Interviewer: A tryptophan, the bulkiest side chain there is, sits on a mostly hydrophobic helical stretch of our target, an SRPBCC family protein from Alphaproteobacteria. The binder is a nanobody, numbered sequentially rather than by an antibody scheme.

The target sequence is MKRIMIAATAKSGASPATVFALLKDGSTWPTWAMFDSFELERPGRQEPFGVGAIRVFKTRVSCAREEIVELIPDRRLSYILLSGFPFREYRADVDLEPTDGGGTAIRWRASFYPKYFGTGWFWRIFMALVLATIARQLASAANHHIGHNG

The starting nanobody is QVQLQESGGGLVQPGGSLRLSCAASGDFDDVQAVGWYRQAPGHQRELVAVKINDEMEDYTESVKGRFTISRDNARKMVYLQMNSLKPEDTAVYYCNAMRLLFSRGGWTLYTYWGQGTQVTVSS

Predicted starting complex, target first:
């Protein structure tokens, strides 16, 4: 099977630090992403939401477990999927670049192998829609936090 | 609800070009992904091209560099420009649209299909 590669972009008027704080703190995700709940299954090695943390995000029909594998403050958060979707070797990289005027360009890239033969085109489209939705939700949530630090 | 109607198919010589059109009606502004699929006799329907969120495009390998998908939101149209046509491109081509809606407790993927338009590439 071929490795599937997807990407989504969004822009926020908020600073990279503001965007990164929402992205890094998994407990905020139910307030801005379309997940019902969050659980920190395992804290990170140096800090609760750091590298090694296992984050669990649930909806009524899904339960995604993710491990944080790379953090560059205010610039990158990367994670792998441990379970929840029929994928092998799923990795995502979320990169934040400052824009003129103090905002942020969000680039959310992922790659994976689908577990079942013949399902790759479906999962490419579906997951691209999911990433695009979440990237836009993050950008919008960060905009609402301009001037409000939590 | 979204309704899709294809047009622009026909008979063309190898090396020729065609532009397929797909007219949408209904709630097309909510559609996040548009695409073209094709089905030749005795074969399964396969994805040809997709445009996601008006940004990301992808193509099946056999048509890369020859086909271009585009979307005109003001006119509610989806297009497939097909250049350098080959006999193996002969198929019924279907317009497709998708909308992913997150709601409390889950998600729903809405999928819409046109009726198809025949493309025949032969000498």
């Amino acid at each position: 099977m071929k490795r599937i590669m997807i990407a989504a972009t969004a822009k926020s008027g908020a600073s990279p630090a503001t965007v990164f704080a929402l992205l890094k703190d998994g407990s905020t995700w139910p307030t801005w992403a379309m997940f019902d709940s969050f659980e920190l299954e395992r804290p990170g090695r140096q800090e609760p939401f750091g590298v090694g943390a296992i984050r669990v995000f649930k909806t009524r029909v899904s339960c995604a477990r993710e491990e944080i594998v790379e953090l560059i403050p205010d610039r990158r958060l990367s994670y792998i999927l441990l379970s929840g979707f029929p994928f092998r070797e799923y990795r995502a990289d979320v990169d934040l670049e400052p824009t003129d005027g103090g905002g942020t360009a969000i680039r959310w890239r992922a790659s994976f192998y689908p577990k079942y033969f013949g399902t790759g085109w479906f999962w490419r489209i579906f997951m691209a829609l999911v990433l695009a939705t979440i990237a836009r939700q993050l950008a919008s949530a960060a905009n609402h936090h301009i001037g409000h630090n939590g | 609800q979204v309704q899709l109607q294809e047009s622009g198919g026909g008979l063309v010589q190898p090396g020729g070009s065609l532009r397929l059109s797909c007219a949408a009606s209904g709630d097309f502004d909510d559609v996040q992904a548009v695409g073209w699929y094709r089905q030749a006799p005795g074969h399964q329907r396969e994805l040809v091209a997709v445009k996601i969120n008006d940004e990301m495009e992808d193509y099946t390998e056999s048509v890369k560099g020859r086909f271009t998908i585009s979307r005109d939101n003001a006119r509610k149209m989806v297009y497939l420009q097909m250049n350098s046509l080959k006999p193996e491109d002969t198929a019924v081509y279907y317009c497709n649209a998708m909308r992913l809606l997150f709601s409390r407790g889950g998600w729903t993927l809405y999928t819409y299909w046109g009726q198809g338009t025949q493309v025949t590439v032969s000498s």

How do we judge an edit?

Designer: We compare each mutant with the parent, the best design so far. The structures, and every gain, loss or tie in binding, are computed rather than measured.

Interviewer: Compare the parent with a mutant carrying alanine in place of Leu109, in CDR3. Which binds more tightly?

Designer: The parent, by prediction. Leucine only grazes the target's Phe122 and Leu129, while alanine packs against Phe122. The binder's Tyr37 and Trp107 gain contacts too, but its Val50 and Ile52 leave the target's Ile125, and its Glu55 loses a hydrogen bond to the target's Thr9. Leucine may help seat the whole binder.

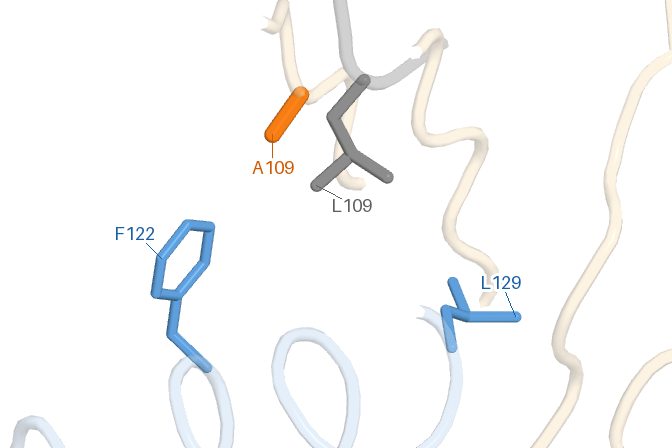
Alanine (orange) in place of Leu109 (gray), with the target's Phe122 and Leu129 (blue). Throughout, dashed lines are the polar contacts of just the one model drawn; the description keeps to bonds found in a majority of the models.

Interviewer: Imagine alanine in place of Gly105, also in CDR3. How would affinity compare?

Designer: Predicted affinity is roughly unchanged. Glycine hydrogen-bonds through its backbone to the target's Arg60, whereas alanine just brushes the neighboring Val61. That bonding seems dispensable.

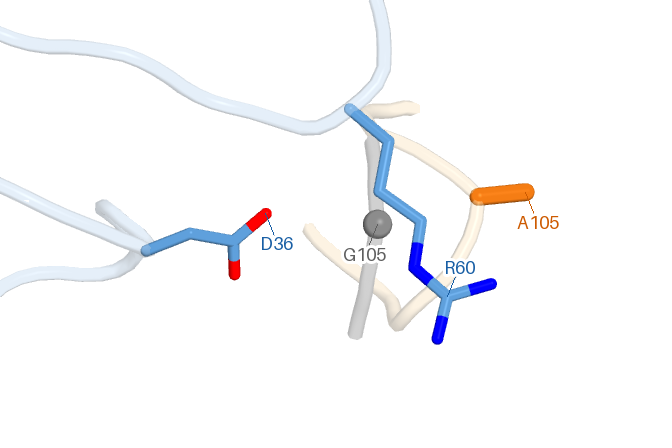
Alanine in place of Gly105, with the target's Asp36 and Arg60.

Interviewer: Is threonine in place of Arg99 predicted to be an improvement?

Designer: No, they are about equal. Neither side chain at this CDR3 position keeps steady contact with the target, which probably explains why losing a positive charge matters so little.

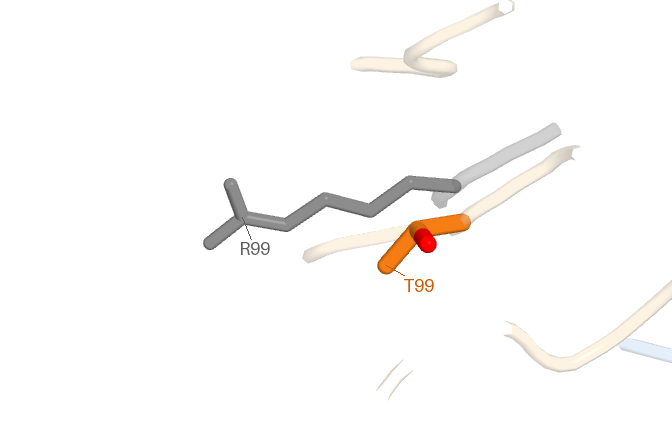
Threonine in place of Arg99, with no target residue near enough to draw.

Interviewer: Which binds more tightly, the parent or the mutant with tyrosine in place of Gly105?

Designer: Neither; they look equivalent in the prediction. Like alanine, tyrosine gives up the backbone bonding to the target's Arg60 and only skims Val61. There appears to be room for a large ring, but little for it to grip.

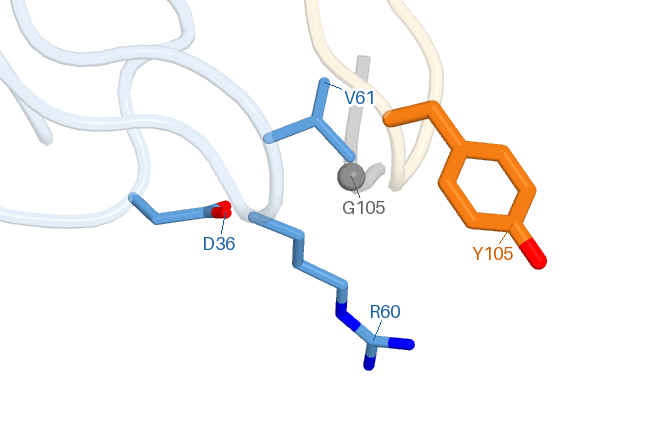
Tyrosine in place of Gly105, with the target's Asp36, Arg60 and Val61.

Interviewer: Suppose the only difference is threonine in place of Leu100. What happens to affinity?

Designer: It is predicted to fall sharply. This CDR3 leucine lies against the target's Phe126, Leu129 and Val130, a greasy patch on the helix. With threonine, the model finds no convincing placement for the binder. A shorter, more polar side chain presumably cannot cover that patch.

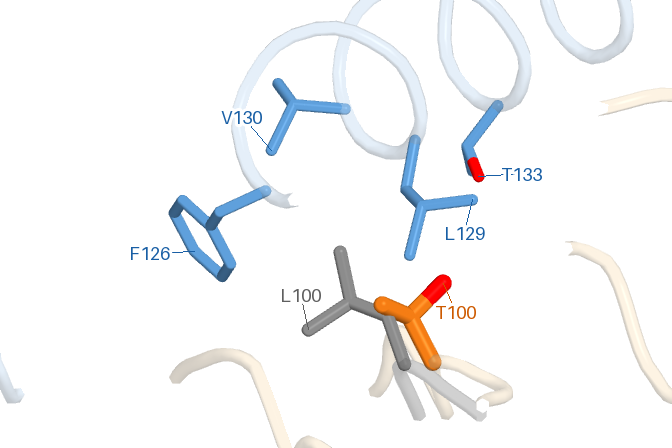
Threonine in place of Leu100, with the target's Phe126, Leu129, Val130 and Thr133.

Interviewer: Would glutamine in place of Met98 improve on the parent?

Designer: Yes, it is a predicted improvement, and this mutant becomes the parent. Glutamine is about as long as methionine but more polar. Both make only glancing contact with the target's Ile125, so the contacts don't explain the gain.

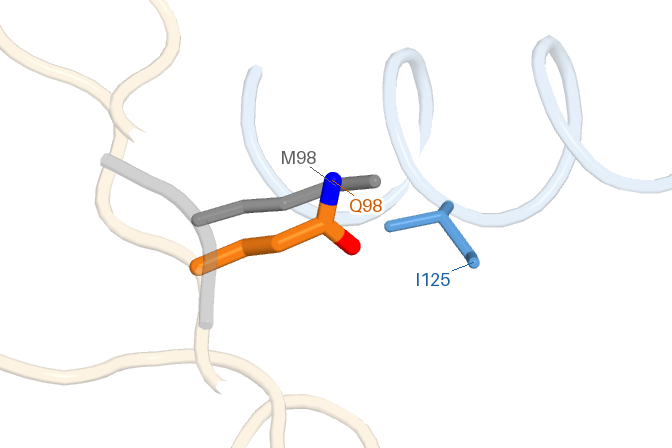
Glutamine in place of Met98, with the target's Ile125.

Interviewer: Set phenylalanine in place of Glu55, in CDR2, against that parent. Which is the tighter binder?

Designer: The parent is expected to be. Glutamate hydrogen-bonds to Thr9 on a target strand, while phenylalanine has no polar group to offer and merely brushes it. The binder's Val50 also comes off the target's Ile125. The lost bond may have been steadying CDR2.

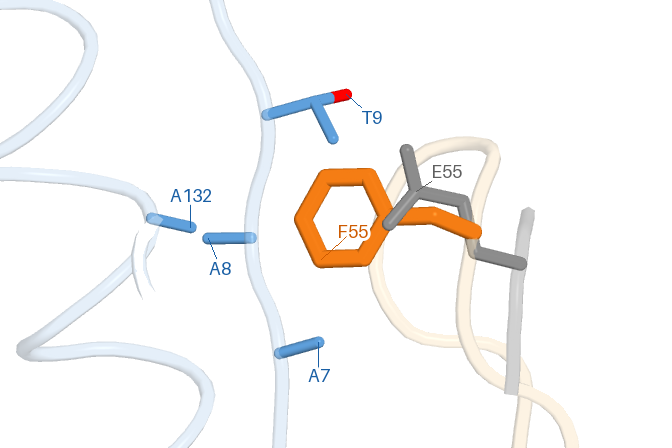
Phenylalanine in place of Glu55, with the target's Ala7, Ala8, Thr9 and Ala132.

Interviewer: Picture alanine in place of Tyr59, further along CDR2. How does affinity compare?

Designer: It is comparable in the model. Tyrosine and alanine both sit at the fringe of the target's Trp121, so the ring apparently adds little there.

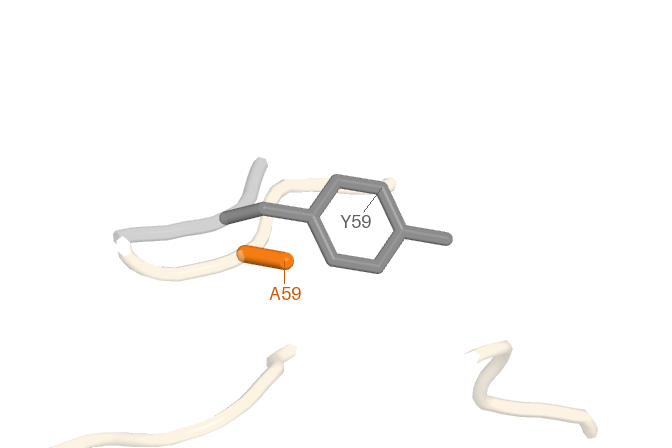
Alanine in place of Tyr59, with no target residue near enough to draw.

Interviewer: Is leucine in place of Trp107 a step forward?

Designer: No, it is predicted to be a long step backward. This CDR3 tryptophan packs against the target's Phe126, while leucine settles against the target's Met34 instead. A new contact between the binder's Ala33 and the target's Leu129 doesn't compensate. Being hydrophobic is apparently not enough; Phe126 seems to need a broad ring beside it.

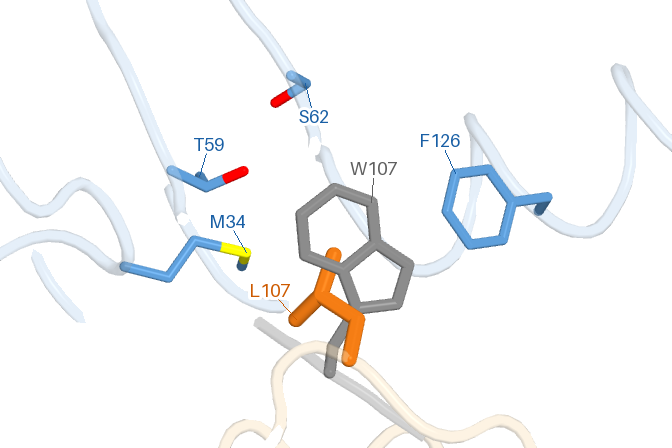
Leucine in place of Trp107, with the target's Met34, Thr59, Ser62 and Phe126.

Interviewer: Between the parent and the mutant with histidine in place of Glu55, which holds the target better?

Designer: The prediction favors the parent. Histidine can form hydrogen bonds, but here it loses glutamate's bond to the target's Thr9 and only grazes Ala7. The binder's Gly105 gains a backbone bond to the target's Asp36, yet the mutant still trails. As with phenylalanine, the missing bond to Thr9 is a plausible cause.

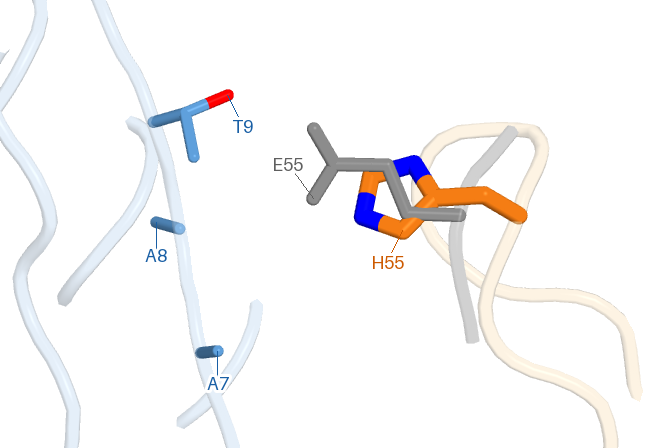
Histidine in place of Glu55, with the target's Ala7, Ala8 and Thr9.

Interviewer: Imagine alanine in place of Ile52. Where does affinity go?

Designer: Far down, by prediction. This CDR2 isoleucine nestles against the target's Ile125 and Ala128, and without it no reliable binding arrangement emerges. Because Ala128 is so small, the binder probably has to supply the bulk that fills this spot.

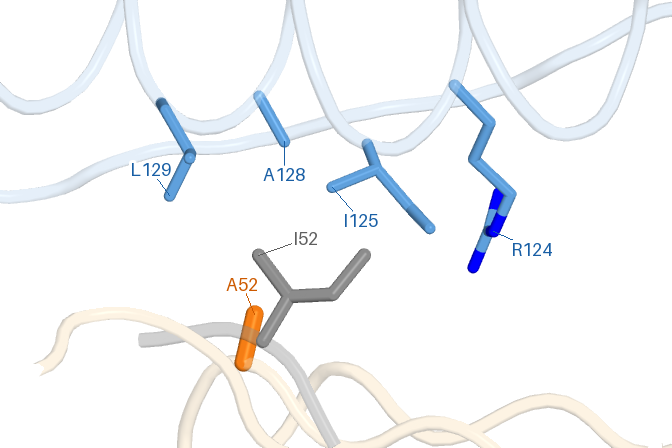
Alanine in place of Ile52, overlaid on the parent's pose, with the target's Arg124, Ile125, Ala128 and Leu129.

Interviewer: Does aspartate in place of Met56 count as an improvement?

Designer: Yes, by prediction, and it is carried forward alongside Gln98. In the parent, this CDR2 methionine rests on the target's Ile6 and Ala7. Aspartate instead forms a salt bridge with the target's Arg124, which already pairs with the binder's Asp58. Arginine's broad charged tip can serve more than one carboxylate. That pairing seems to outweigh both the lost packing and the bond from the binder's Glu55 to the target's Thr9, which also disappears.

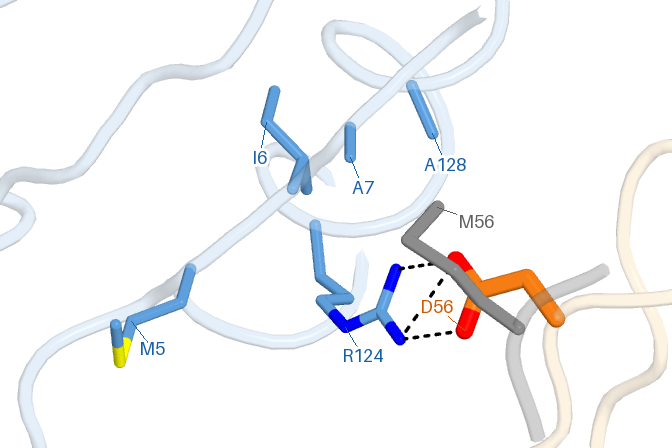
Aspartate in place of Met56, with the target's Met5, Ile6, Ala7, Arg124 and Ala128.

Interviewer: On this parent, take phenylalanine in place of Glu55 again. Which binds more tightly?

Designer: Neither, as modelled. Glutamate now only skims the target's Thr9, and phenylalanine makes no lasting contact. The same edit was costly when there was a hydrogen bond to lose, which suggests that the bond gave glutamate its value.

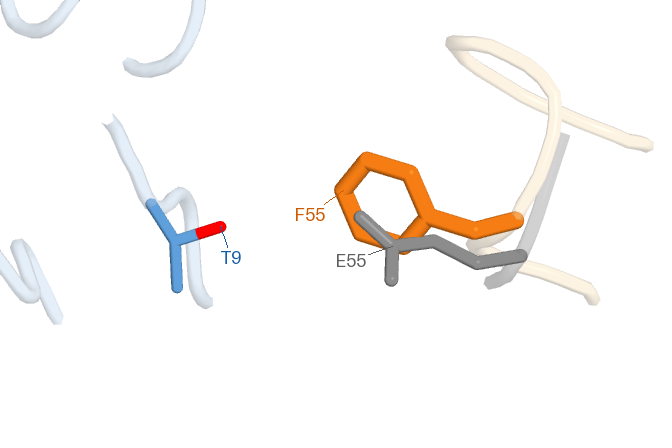
Phenylalanine in place of Glu55, with the target's Thr9.

Interviewer: Consider a mutant differing only by proline in place of Asp58. How would its affinity compare?

Designer: It is predicted to be much lower. This CDR2 aspartate leans on the target's Trp121 and forms a salt bridge with Arg124, and with proline the model cannot settle on a complex. Proline removes the charge and also constrains the backbone, so either change could be responsible.

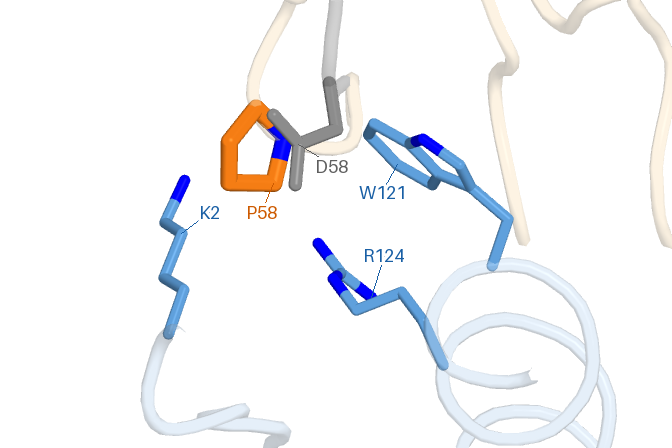
Proline in place of Asp58, overlaid on the parent's pose, with the target's Lys2, Trp121 and Arg124.

Interviewer: Would lysine in place of Tyr59 be an improvement?

Designer: No, the prediction is a severe setback, with no trustworthy pose. Tyrosine makes only slight contact with the target's Trp121, and alanine was tolerated on an earlier parent, so losing the ring is an unlikely explanation. Perhaps a positive charge disturbs the nearby aspartates as they pair with the target's Arg124, though the contacts cannot confirm it.

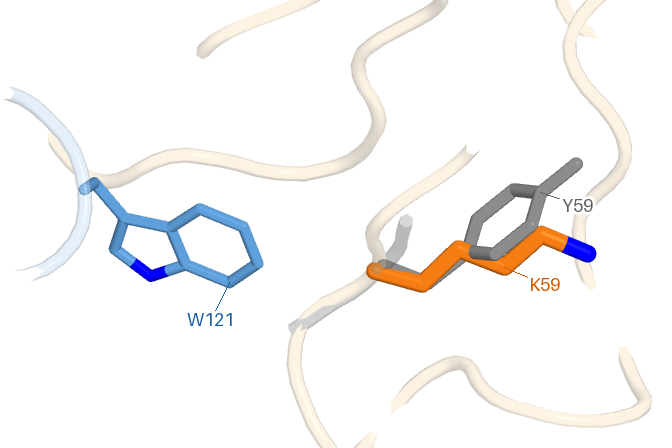
Lysine in place of Tyr59, overlaid on the parent's pose, with the target's Trp121.

Interviewer: Compare glutamine in place of Leu109 with the parent. Which is tighter?

Designer: The parent is predicted to be. Leucine lightly touches the target's Phe122 and Leu129, glutamine lightly touches Phe122 and Phe126, and the binder's Trp107 gains packing on the target's Val61. Since alanine also fell short, this position seems to prefer a sizeable nonpolar side chain, even with such faint contacts.

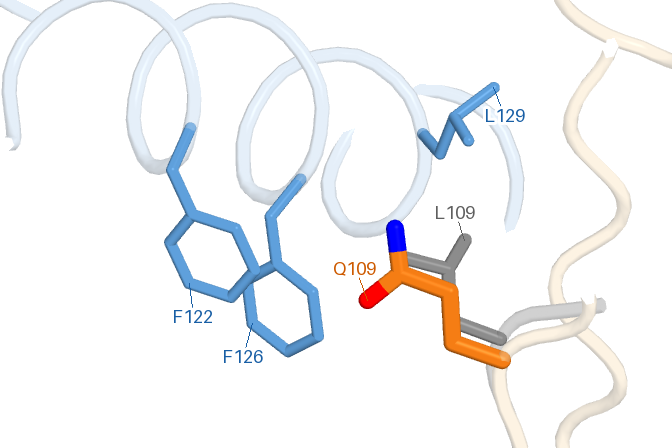
Glutamine in place of Leu109, with the target's Phe122, Phe126 and Leu129.

Interviewer: Which design comes out best overall?

Designer: The one with glutamine in place of Met98 and aspartate in place of Met56. It is predicted to bind far better than the starting nanobody, although confidence in its modelled interface is moderate.

Its sequence is QVQLQESGGGLVQPGGSLRLSCAASGDFDDVQAVGWYRQAPGHQRELVAVKINDEDEDYTESVKGRFTISRDNARKMVYLQMNSLKPEDTAVYYCNAQRLLFSRGGWTLYTYWGQGTQVTVSS

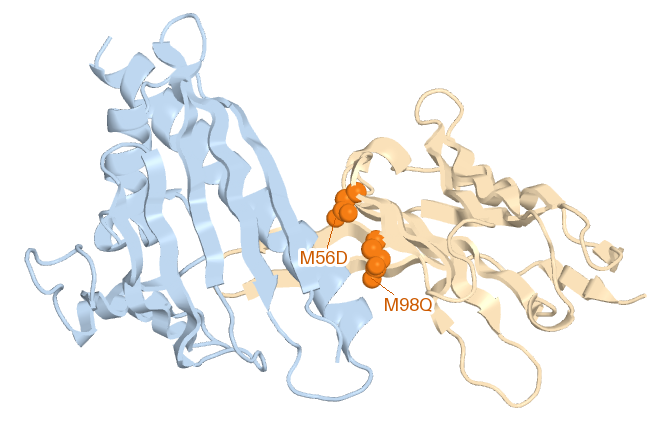
The final complex, with the target in pale blue, the binder in pale orange and the side chains that differ from the start as orange spheres.

Interviewer: So what does this target want from a binder?

Designer: The predictions favor hydrophobic cover along its helix, with negative charge beside it. The binder's Ile52 supplies branched bulk against the target's Ile125, Ala128 and Leu129. Its Leu100 covers the target's Phe126, Leu129 and Val130, and its Trp107 lays a large ring against Phe126. The binder's Asp56 and Asp58 both pair with the target's Arg124. Leucine is favored at binder position 109, and glutamine over methionine at 98, for unclear reasons.

The binder's Gln32, Leu47, Val50 and Phe102 add packing, and its Lys64 lies near the like-charged Lys2 of the target, but these positions are untested. Binder positions 99 and 105 tolerate the edits tried, as does 55 once its hydrogen bond is gone. On the binder, the predictions argue against shrinking Ile52, Leu100 or Trp107, putting a small or polar residue at 109, and introducing proline at 58 or lysine at 59.